Biochemist: A tryptophan sits in a loop at this site on the target, a DHH family phosphoesterase from Flavobacterium. What faces it?

Structural biologist: A helical minibinder of 90 residues. The structures and the effects on binding all come from computation, with nothing measured.

Biochemist: The target sequence is MMTTNEIEALKELLASPKKIAIIPHRNPDGDAMGSCLGLYHFLLQKNHEVSVISPNEFPNFLAWLPDAEKVLIFEKETENCTEKLNQADIIFTLDFNALHRVGDFMQATLEKLDKTFVMIDHHQAPDNYSKFTFSDTGYGSTCEMVYHFIHQ

The starting binder is GLDYKKMAKAFKGFEDEGFVYAVPVYLEKDPKKRDKKIKRLTKKAKKSFRDELKKEKKDEKEIDKEVEKRANMLEKGMRAIAAEIDKEEQ

Folding the sequences together gives this model.
């Protein structure tokens, strides 16, 4: 888990408008999409420029979620998504803890970036790609972790 | 404040999806603006429910009934969140 100093550094970083990308794992489920869109709405309310970028299409039964139609699909809009990632100040990865979980195509793009990564995930054995790591197997879902994150 | 357990209970059976709806409701601190937001979100959800149910080729009467059922459950959840916020403010 993050130290008090790391938490304060992240809060300071987010205190002014930033360009932010939020990424779920490939074949995102309700927890992955729910956590991403929940964080999206929070960060938008804080005046950030926010994009949710899914590696591939998410199930149609999730299309009713608020602003789900605004989610970018990396494999369908690769150039636009890559531009968003290149311009991002901060990249959040939700509901996974290793970059291979986004699939080979998107993984290659992410590995080329020299950006601040923030991980929010509840799975075991996190990889070491993020500067800020909210990793806790004690939570039942990433949605719950995002809830606590926005209530800092 | 409103803990996650209470928020999740408000959307029993669709907690992940309900979480997404709960966030904009929770973030709106003005009760009048919050009420308008709940109404707006419910209206948008009805449209989405209808569009999805049309893909299942159900007759129009069945679609209307199911849309209203889902919308009522969603709105009830959002209003439960609003009631908890109002209780904390007292």
């Amino acid at each position: 888990m993050m130290t008090t100093n790391e938490i304060e550094a992240l809060k300071e970083l987010l205190a002014s408008p930033k360009k932010i990308a939020i990424i779920p794992h490939r074949n995102p489920d309700g927890d992955a999409m729910g956590s991403c869109l929940g964080l999206y709405h929070f960060l938008l309310q804080k005046n950030h420029e926010v994009s949710v970028i899914s590696p591939n299409e998410f199930p149609n039964f999730l299309a009713w979620l608020p602003d789900a139609e605004k989610v970018l699909i990396f494999e369908k809009e690769t150039e636009n998504c890559t531009e968003k990632l290149n311009q991002a100040d901060i990249i959040f990865t939700l509901d996974f803890n290793a970059l291979h979980r986004v699939g080979d195509f998107m993984q290659a793009t992410l590995e080329k970036l020299d950006k601040t990564f923030v991980m929010i995930d509840h799975h075991q054995a996190p990889d070491n790609y993020s500067k800020f790591t909210f990793s806790d197997t004690g939570y039942g879902s990433t949605c719950e972790m995002v809830y606590h994150f926005i209530h800092q | 404040g409103l803990d996650y357990k209470k928020m999740a209970k408000a959307f029993k059976g669709f907690e992940d999806e309900g979480f997404v709806y709960a966030v904009p409701v929770y973030l709106e601190k003005d009760p009048k603006k919050r009420d308008k937001k709940i109404k707006r979100l419910t209206k948008k959800a009805k449209k989405s429910f209808r569009d999805e149910l049309k893909k299942e080729k159900k007759d129009e009467k069945e679609i209307d009934k199911e849309v209203e059922k889902r919308a009522n459950m969603l709105e009830k959840g959002m209003r439960a969140i609003a009631a908890e916020i109002d209780k904390e403010e007292q």

Does the binder gain or lose affinity with Y4R+K55H?

Structural biologist: It is predicted to lose a great deal. Y4, in the binder's first helix, lies against target C143, E144 and Y147, while K55, in the third, hydrogen-bonds to target N60. Arginine replaces an aromatic ring with a flexible, charged chain, and histidine has less reach than lysine. Either could matter, but the variant has no reliable pose to inspect.

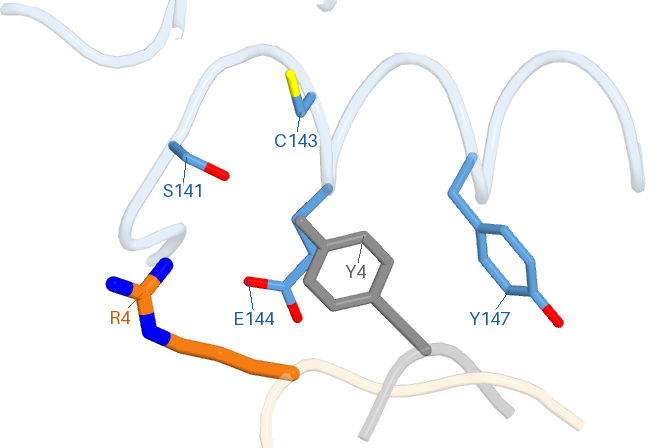
Y4R, laid onto the earlier design's pose near target C143, E144 and Y147, with the old side chain gray, the new one orange and target residues blue. These views use one predicted model apiece and draw its polar contacts as dashes; the text follows the consensus of the predictions, so the two can differ.

Biochemist: What does G18A+F49W do to affinity?

Structural biologist: It leaves predicted affinity about where it was. Binder position 18 has no consistent target contact as glycine or alanine. Position 49 rests on that loop tryptophan, target W64, with either ring. Neither edit is kept.

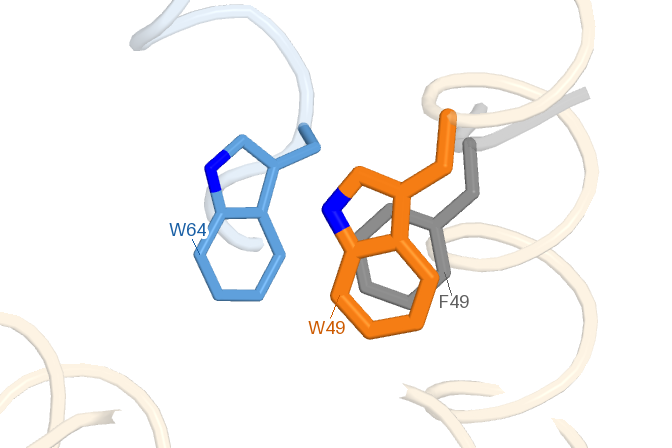
F49W beside target W64.

Biochemist: True or false: Y4F+S48A changes binding very little.

Structural biologist: False; predicted binding deteriorates. Each edit removes a hydroxyl, one from the ring against target C143, E144 and Y147, the other from a serine touching target W64. The resulting pose is too uncertain to explain the loss.

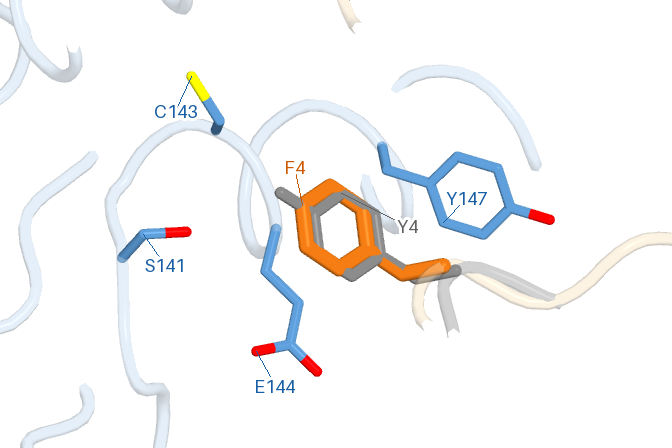
Y4F near target C143, E144 and Y147.

Biochemist: Will the target be bound less tightly after Y4L+D16G?

Structural biologist: Yes, far less tightly in the prediction. Binder D16, in the second helix, touches target G30, D31 and C143. Glycine removes its like-charge pairing with D31 but may loosen the helix, and leucine gives up the ring at position 4. Without a dependable pose, both explanations are conjecture.

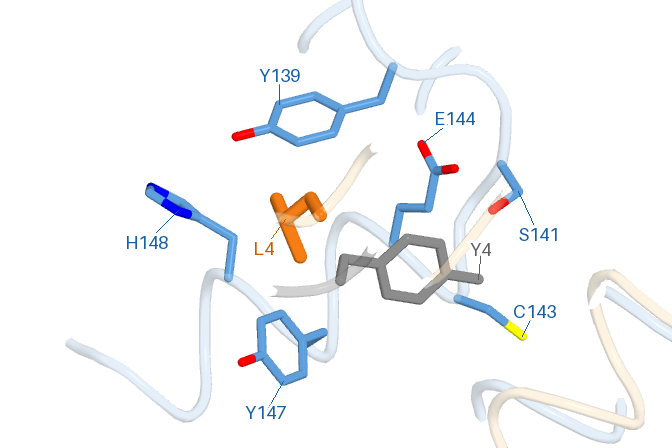
Y4L near target C143, E144 and Y147.

Biochemist: Is affinity gained or lost with V20I+Y21H?

Structural biologist: Lost, by the prediction. Binder V20 sits against target G34, L37, L65 and P66, where isoleucine may be too large. Binder Y21 lies along target W64, L65 and P66 and hydrogen-bonds to the W64 backbone, which a shorter histidine might not reach. No trustworthy pose emerges to test either idea.

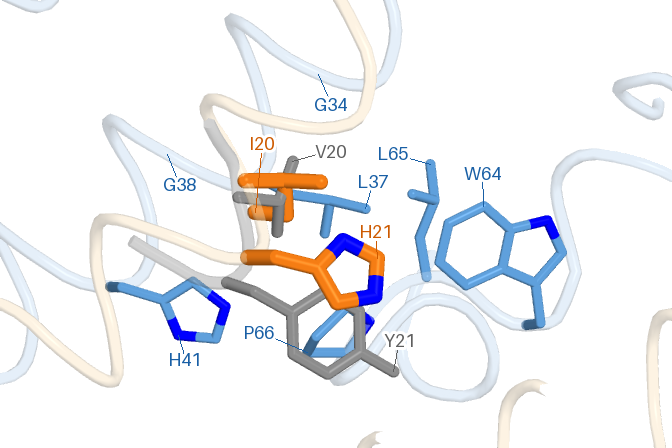
V20I+Y21H among target G34, L37, W64, L65 and P66.

Biochemist: How does E17H+L41M affect affinity?

Structural biologist: It sharply reduces predicted affinity. Binder E17 lies against target L62, W64 and L65, and binder L41 touches target P66. A rigid imidazole may fit poorly at 17, but methionine also changes the shape at 41, and the variant cannot be placed with confidence. The starting binder remains the best design so far.

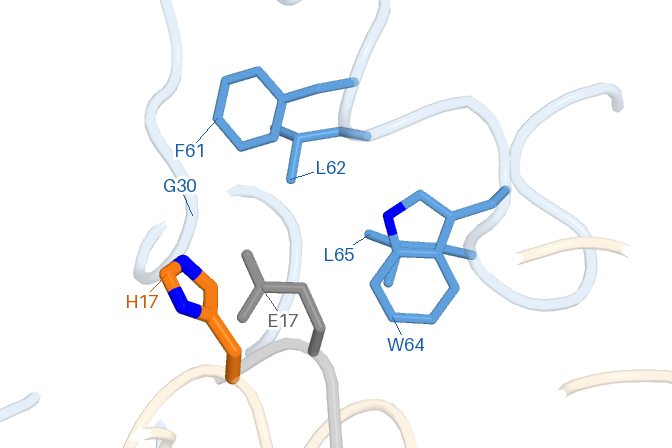
E17H near target L62, W64 and L65.

Biochemist: True or false: E17A+V20A makes little difference to binding.

Structural biologist: False; predicted binding improves greatly. Binder A17 touches target G30 and W64, and A20 keeps G34, L37 and P66 while releasing L65. Binder F19 now reaches target S35, and V23 meets target F42 and I150, although L41 leaves target P66. I infer that smaller side chains let the second helix settle better, and that removing a charge from hydrophobic surroundings helps. The credit cannot be divided, and both edits carry forward into the best design so far.

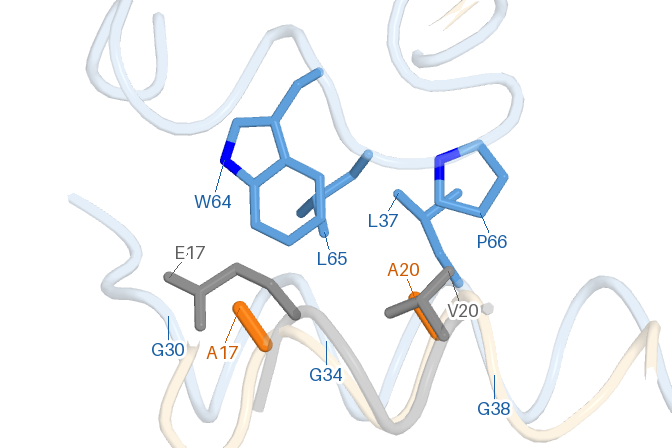
E17A+V20A facing target G30, G34, L37, W64 and P66.

Biochemist: Does F14L+F19Y weaken the hold on the target?

Structural biologist: Yes, the modelled hold is much weaker. Binder F14 touches target W64, and leucine loses steady contact. Binder F19 nestles among target S35, G38, C143, V146 and Y147. Tyrosine keeps only C143 and Y147, hydrogen-bonding to the latter's backbone. Its hydroxyl may not fit this snug pocket, though the loss at 14 could also contribute.

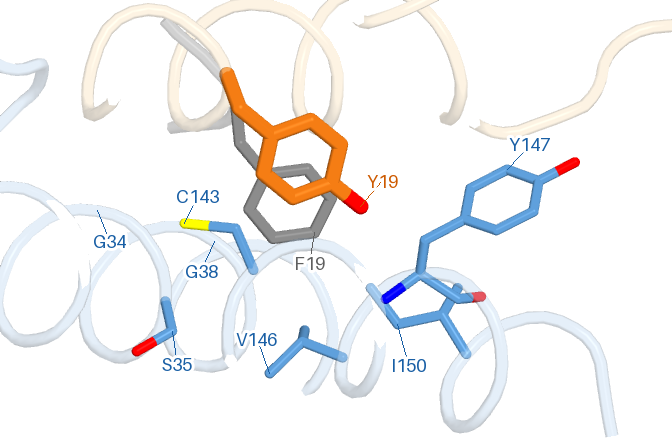
F19Y among target S35, G38, C143, V146 and Y147.

Biochemist: Does the D16N+F49W variant gain or lose affinity?

Structural biologist: It gains predicted affinity. Binder N16 still touches target D31, now without a like charge, and leaves C143. Binder W49 stays on target W64, while S48 gains hydrogen bonds to the backbone of target A63 and W64. Since F49W made little difference alongside G18A, relief of repulsion is the likelier cause, though D16N is not isolated. With both edits, this becomes the best design so far.

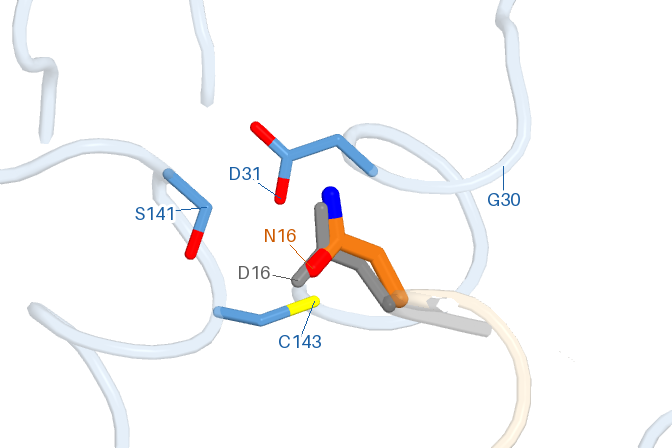
D16N near target D31 and C143.

Biochemist: What happens to affinity with Y4L+Y21M?

Structural biologist: It falls steeply in the prediction. Binder L4 keeps target E144 and Y147 but trades C143 for H148. Binder M21 still touches target W64 and P66, yet loses L65 and the hydrogen bond to W64's backbone. The salt bridge from binder K44 to target D67 also goes. Aliphatic chains seem poor substitutes for one or both tyrosines.

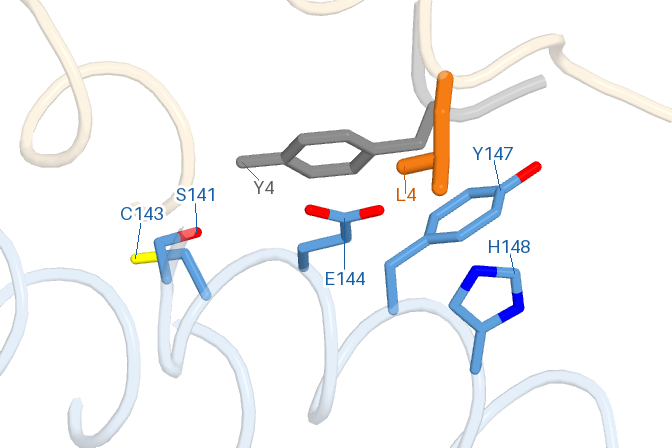
Y4L near target C143, E144, Y147 and H148.

Biochemist: True or false: S48A+E52D barely alters binding.

Structural biologist: True, as predicted. Binder A48 still touches target W64 without the serine's hydrogen bonds, and shortening the acid at 52 moves its contact from target F61 to N60. Those hydrogen bonds appear dispensable. Neither edit is kept.

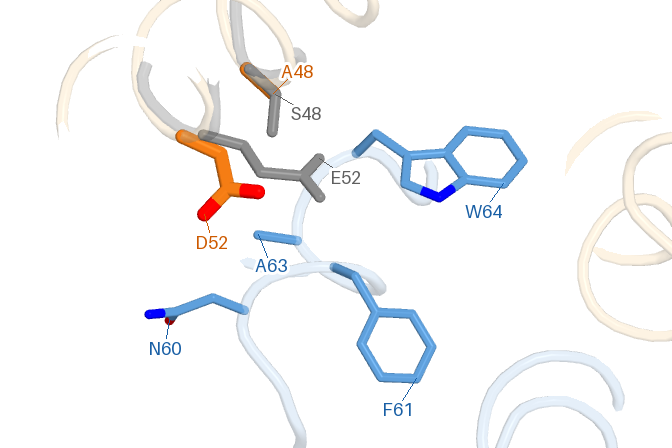
S48A+E52D beside target N60, F61, A63 and W64.

Biochemist: Is binding less tight after L2V+F19Y?

Structural biologist: Yes, it is predicted to be far weaker. Binder L2, in a loop, makes a backbone hydrogen bond to target Y147; valine instead just rests against Y147 and H151. Binder Y19 touches only target C143 and E144, leaving most of the phenylalanine's pocket, and binder Y4 loses those same residues. Both designs with F19Y fare badly, which points to the hydroxyl without proving it.

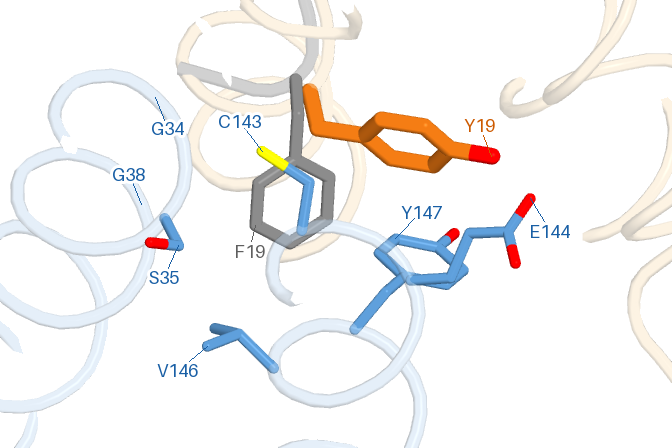
F19Y near target G38, C143, E144 and V146.

Biochemist: Would A17F+S48Q bring a gain or a loss of affinity?

Structural biologist: A large predicted loss. Binder A17 touches only target L65 in the best design so far, whereas phenylalanine spreads over G30, L62, W64 and L65. Binder Q48 touches target A63 and W64 without the serine's hydrogen bonds, and binder F14 comes off W64. Despite the broader contact at 17, the added bulk may crowd this loop.

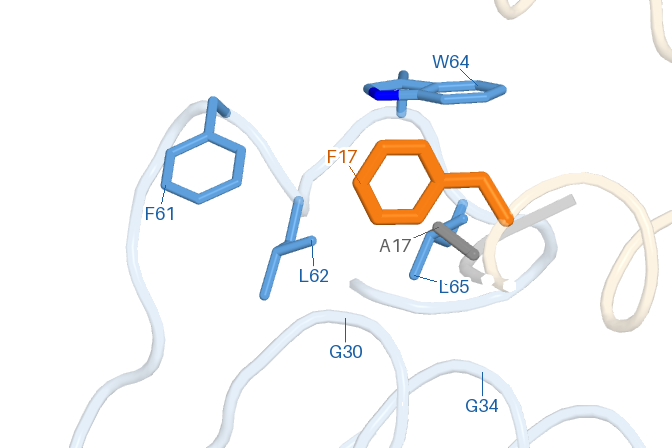
A17F against target G30, L62, W64 and L65.

Biochemist: What is the effect of Y26M+A45I on affinity?

Structural biologist: Predicted affinity drops. Binder Y26 rests on target H151 and hydrogen-bonds to it; methionine touches Y147, I150 and H151 but loses that bond. Binder A45 only grazes target W64, while isoleucine presses against it and S48 loses its contacts with the loop. Either the missing hydrogen bond at 26 or crowding at 45 could be responsible.

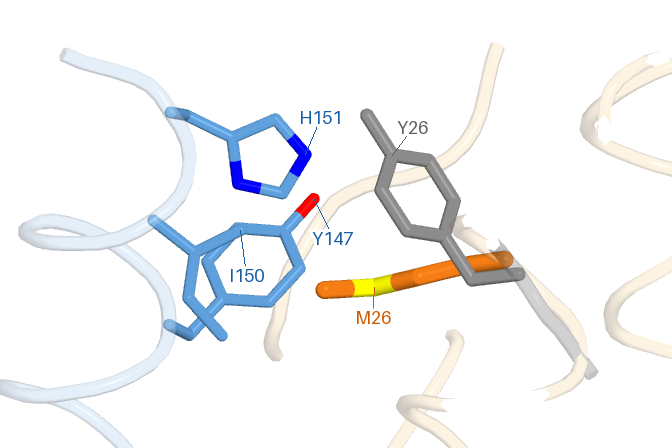
Y26M near target Y147, I150 and H151.

Biochemist: True or false: Y4L+A17E leaves binding nearly unchanged.

Structural biologist: False; modelled binding deteriorates badly. Binder L4 again loses target C143, and E17 puts a charge back against target L62, W64 and L65. Binder M7 also leaves target Y147, and Y26 no longer rests on target H151. This fits a preference for a ring at 4 and a small residue at 17, without separating them.

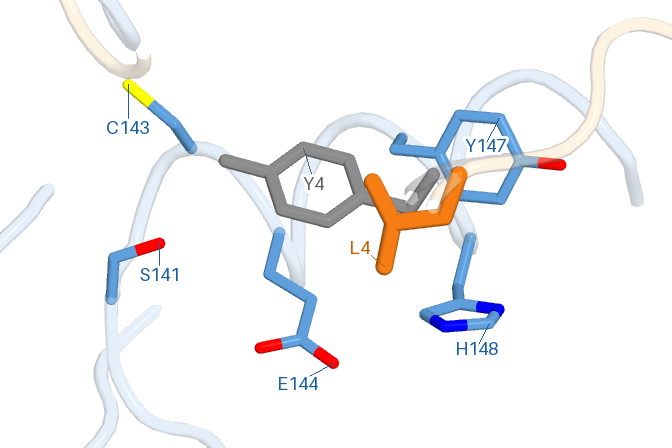
Y4L near target C143, E144 and Y147.

Biochemist: Applied to the best design so far, does Y4F+S48A loosen binding?

Structural biologist: No, predicted binding is about equally tight. Binder F4 keeps target C143, E144 and Y147, and A48 stays on target W64, so neither hydroxyl seems essential here. The same pair hurt the starting binder; perhaps the improved interface is more forgiving. The edits are not kept.

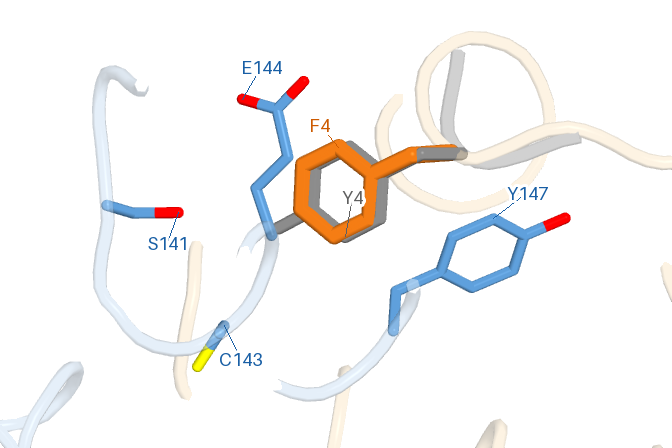
Y4F against target C143, E144 and Y147.

Biochemist: Does affinity rise or fall with A20T+W49L?

Structural biologist: It is predicted to fall a long way. Threonine brings a branched, polar side chain to where binder A20 meets target L37 and P66, and leucine removes the aromatic partner of target W64 at 49. Either could hurt, but no credible pose shows which.

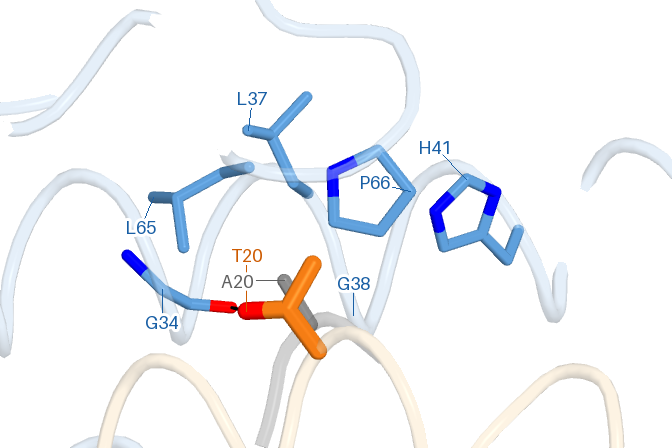
A20T near target L37 and P66.

Biochemist: Which design is best overall?

Structural biologist: The one carrying D16N+E17A+V20A+F49W. Its modelled interface is confident, and its predicted binding is far better than at the start. Its sequence is GLDYKKMAKAFKGFENAGFAYAVPVYLEKDPKKRDKKIKRLTKKAKKSWRDELKKEKKDEKEIDKEVEKRANMLEKGMRAIAAEIDKEEQ

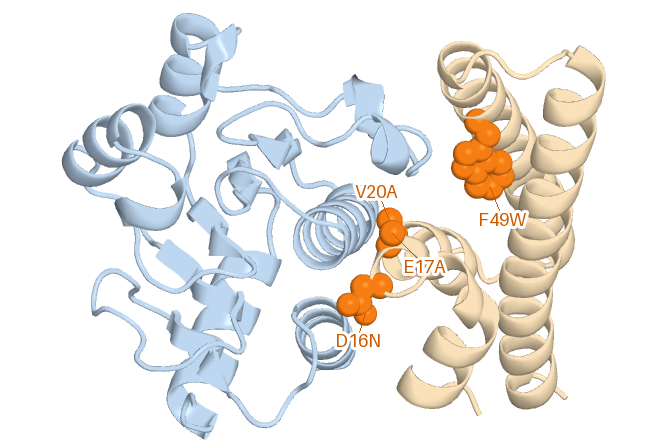
The whole final complex, with the target pale blue, the binder pale orange and side chains that differ from the start as orange spheres.

Biochemist: So what does this target want from a binder?

Structural biologist: The predictions favor a closely seated second helix, though edits came in pairs, so individual preferences are inferred. That helix does best with alanines at 17 and 20, facing target L65, L37 and P66, and a neutral asparagine at 16 beside target D31. Binder F19 fills the pocket by target G38, C143 and V146, while Y21 and Y26 hydrogen-bond to target W64's backbone and H151.

Around that helix, the predictions favor an aromatic ring at binder position 4 against target C143, E144 and Y147, and aromatics at 14 and 49 against target W64. Binder K44 pairs with target D67 and E69, while 48 and 52 tolerate modest shortening. They argue against bulk at 17 or 20, an acid at 16 or 17, tyrosine at 19, and swapping the interface's aromatic rings for aliphatic chains.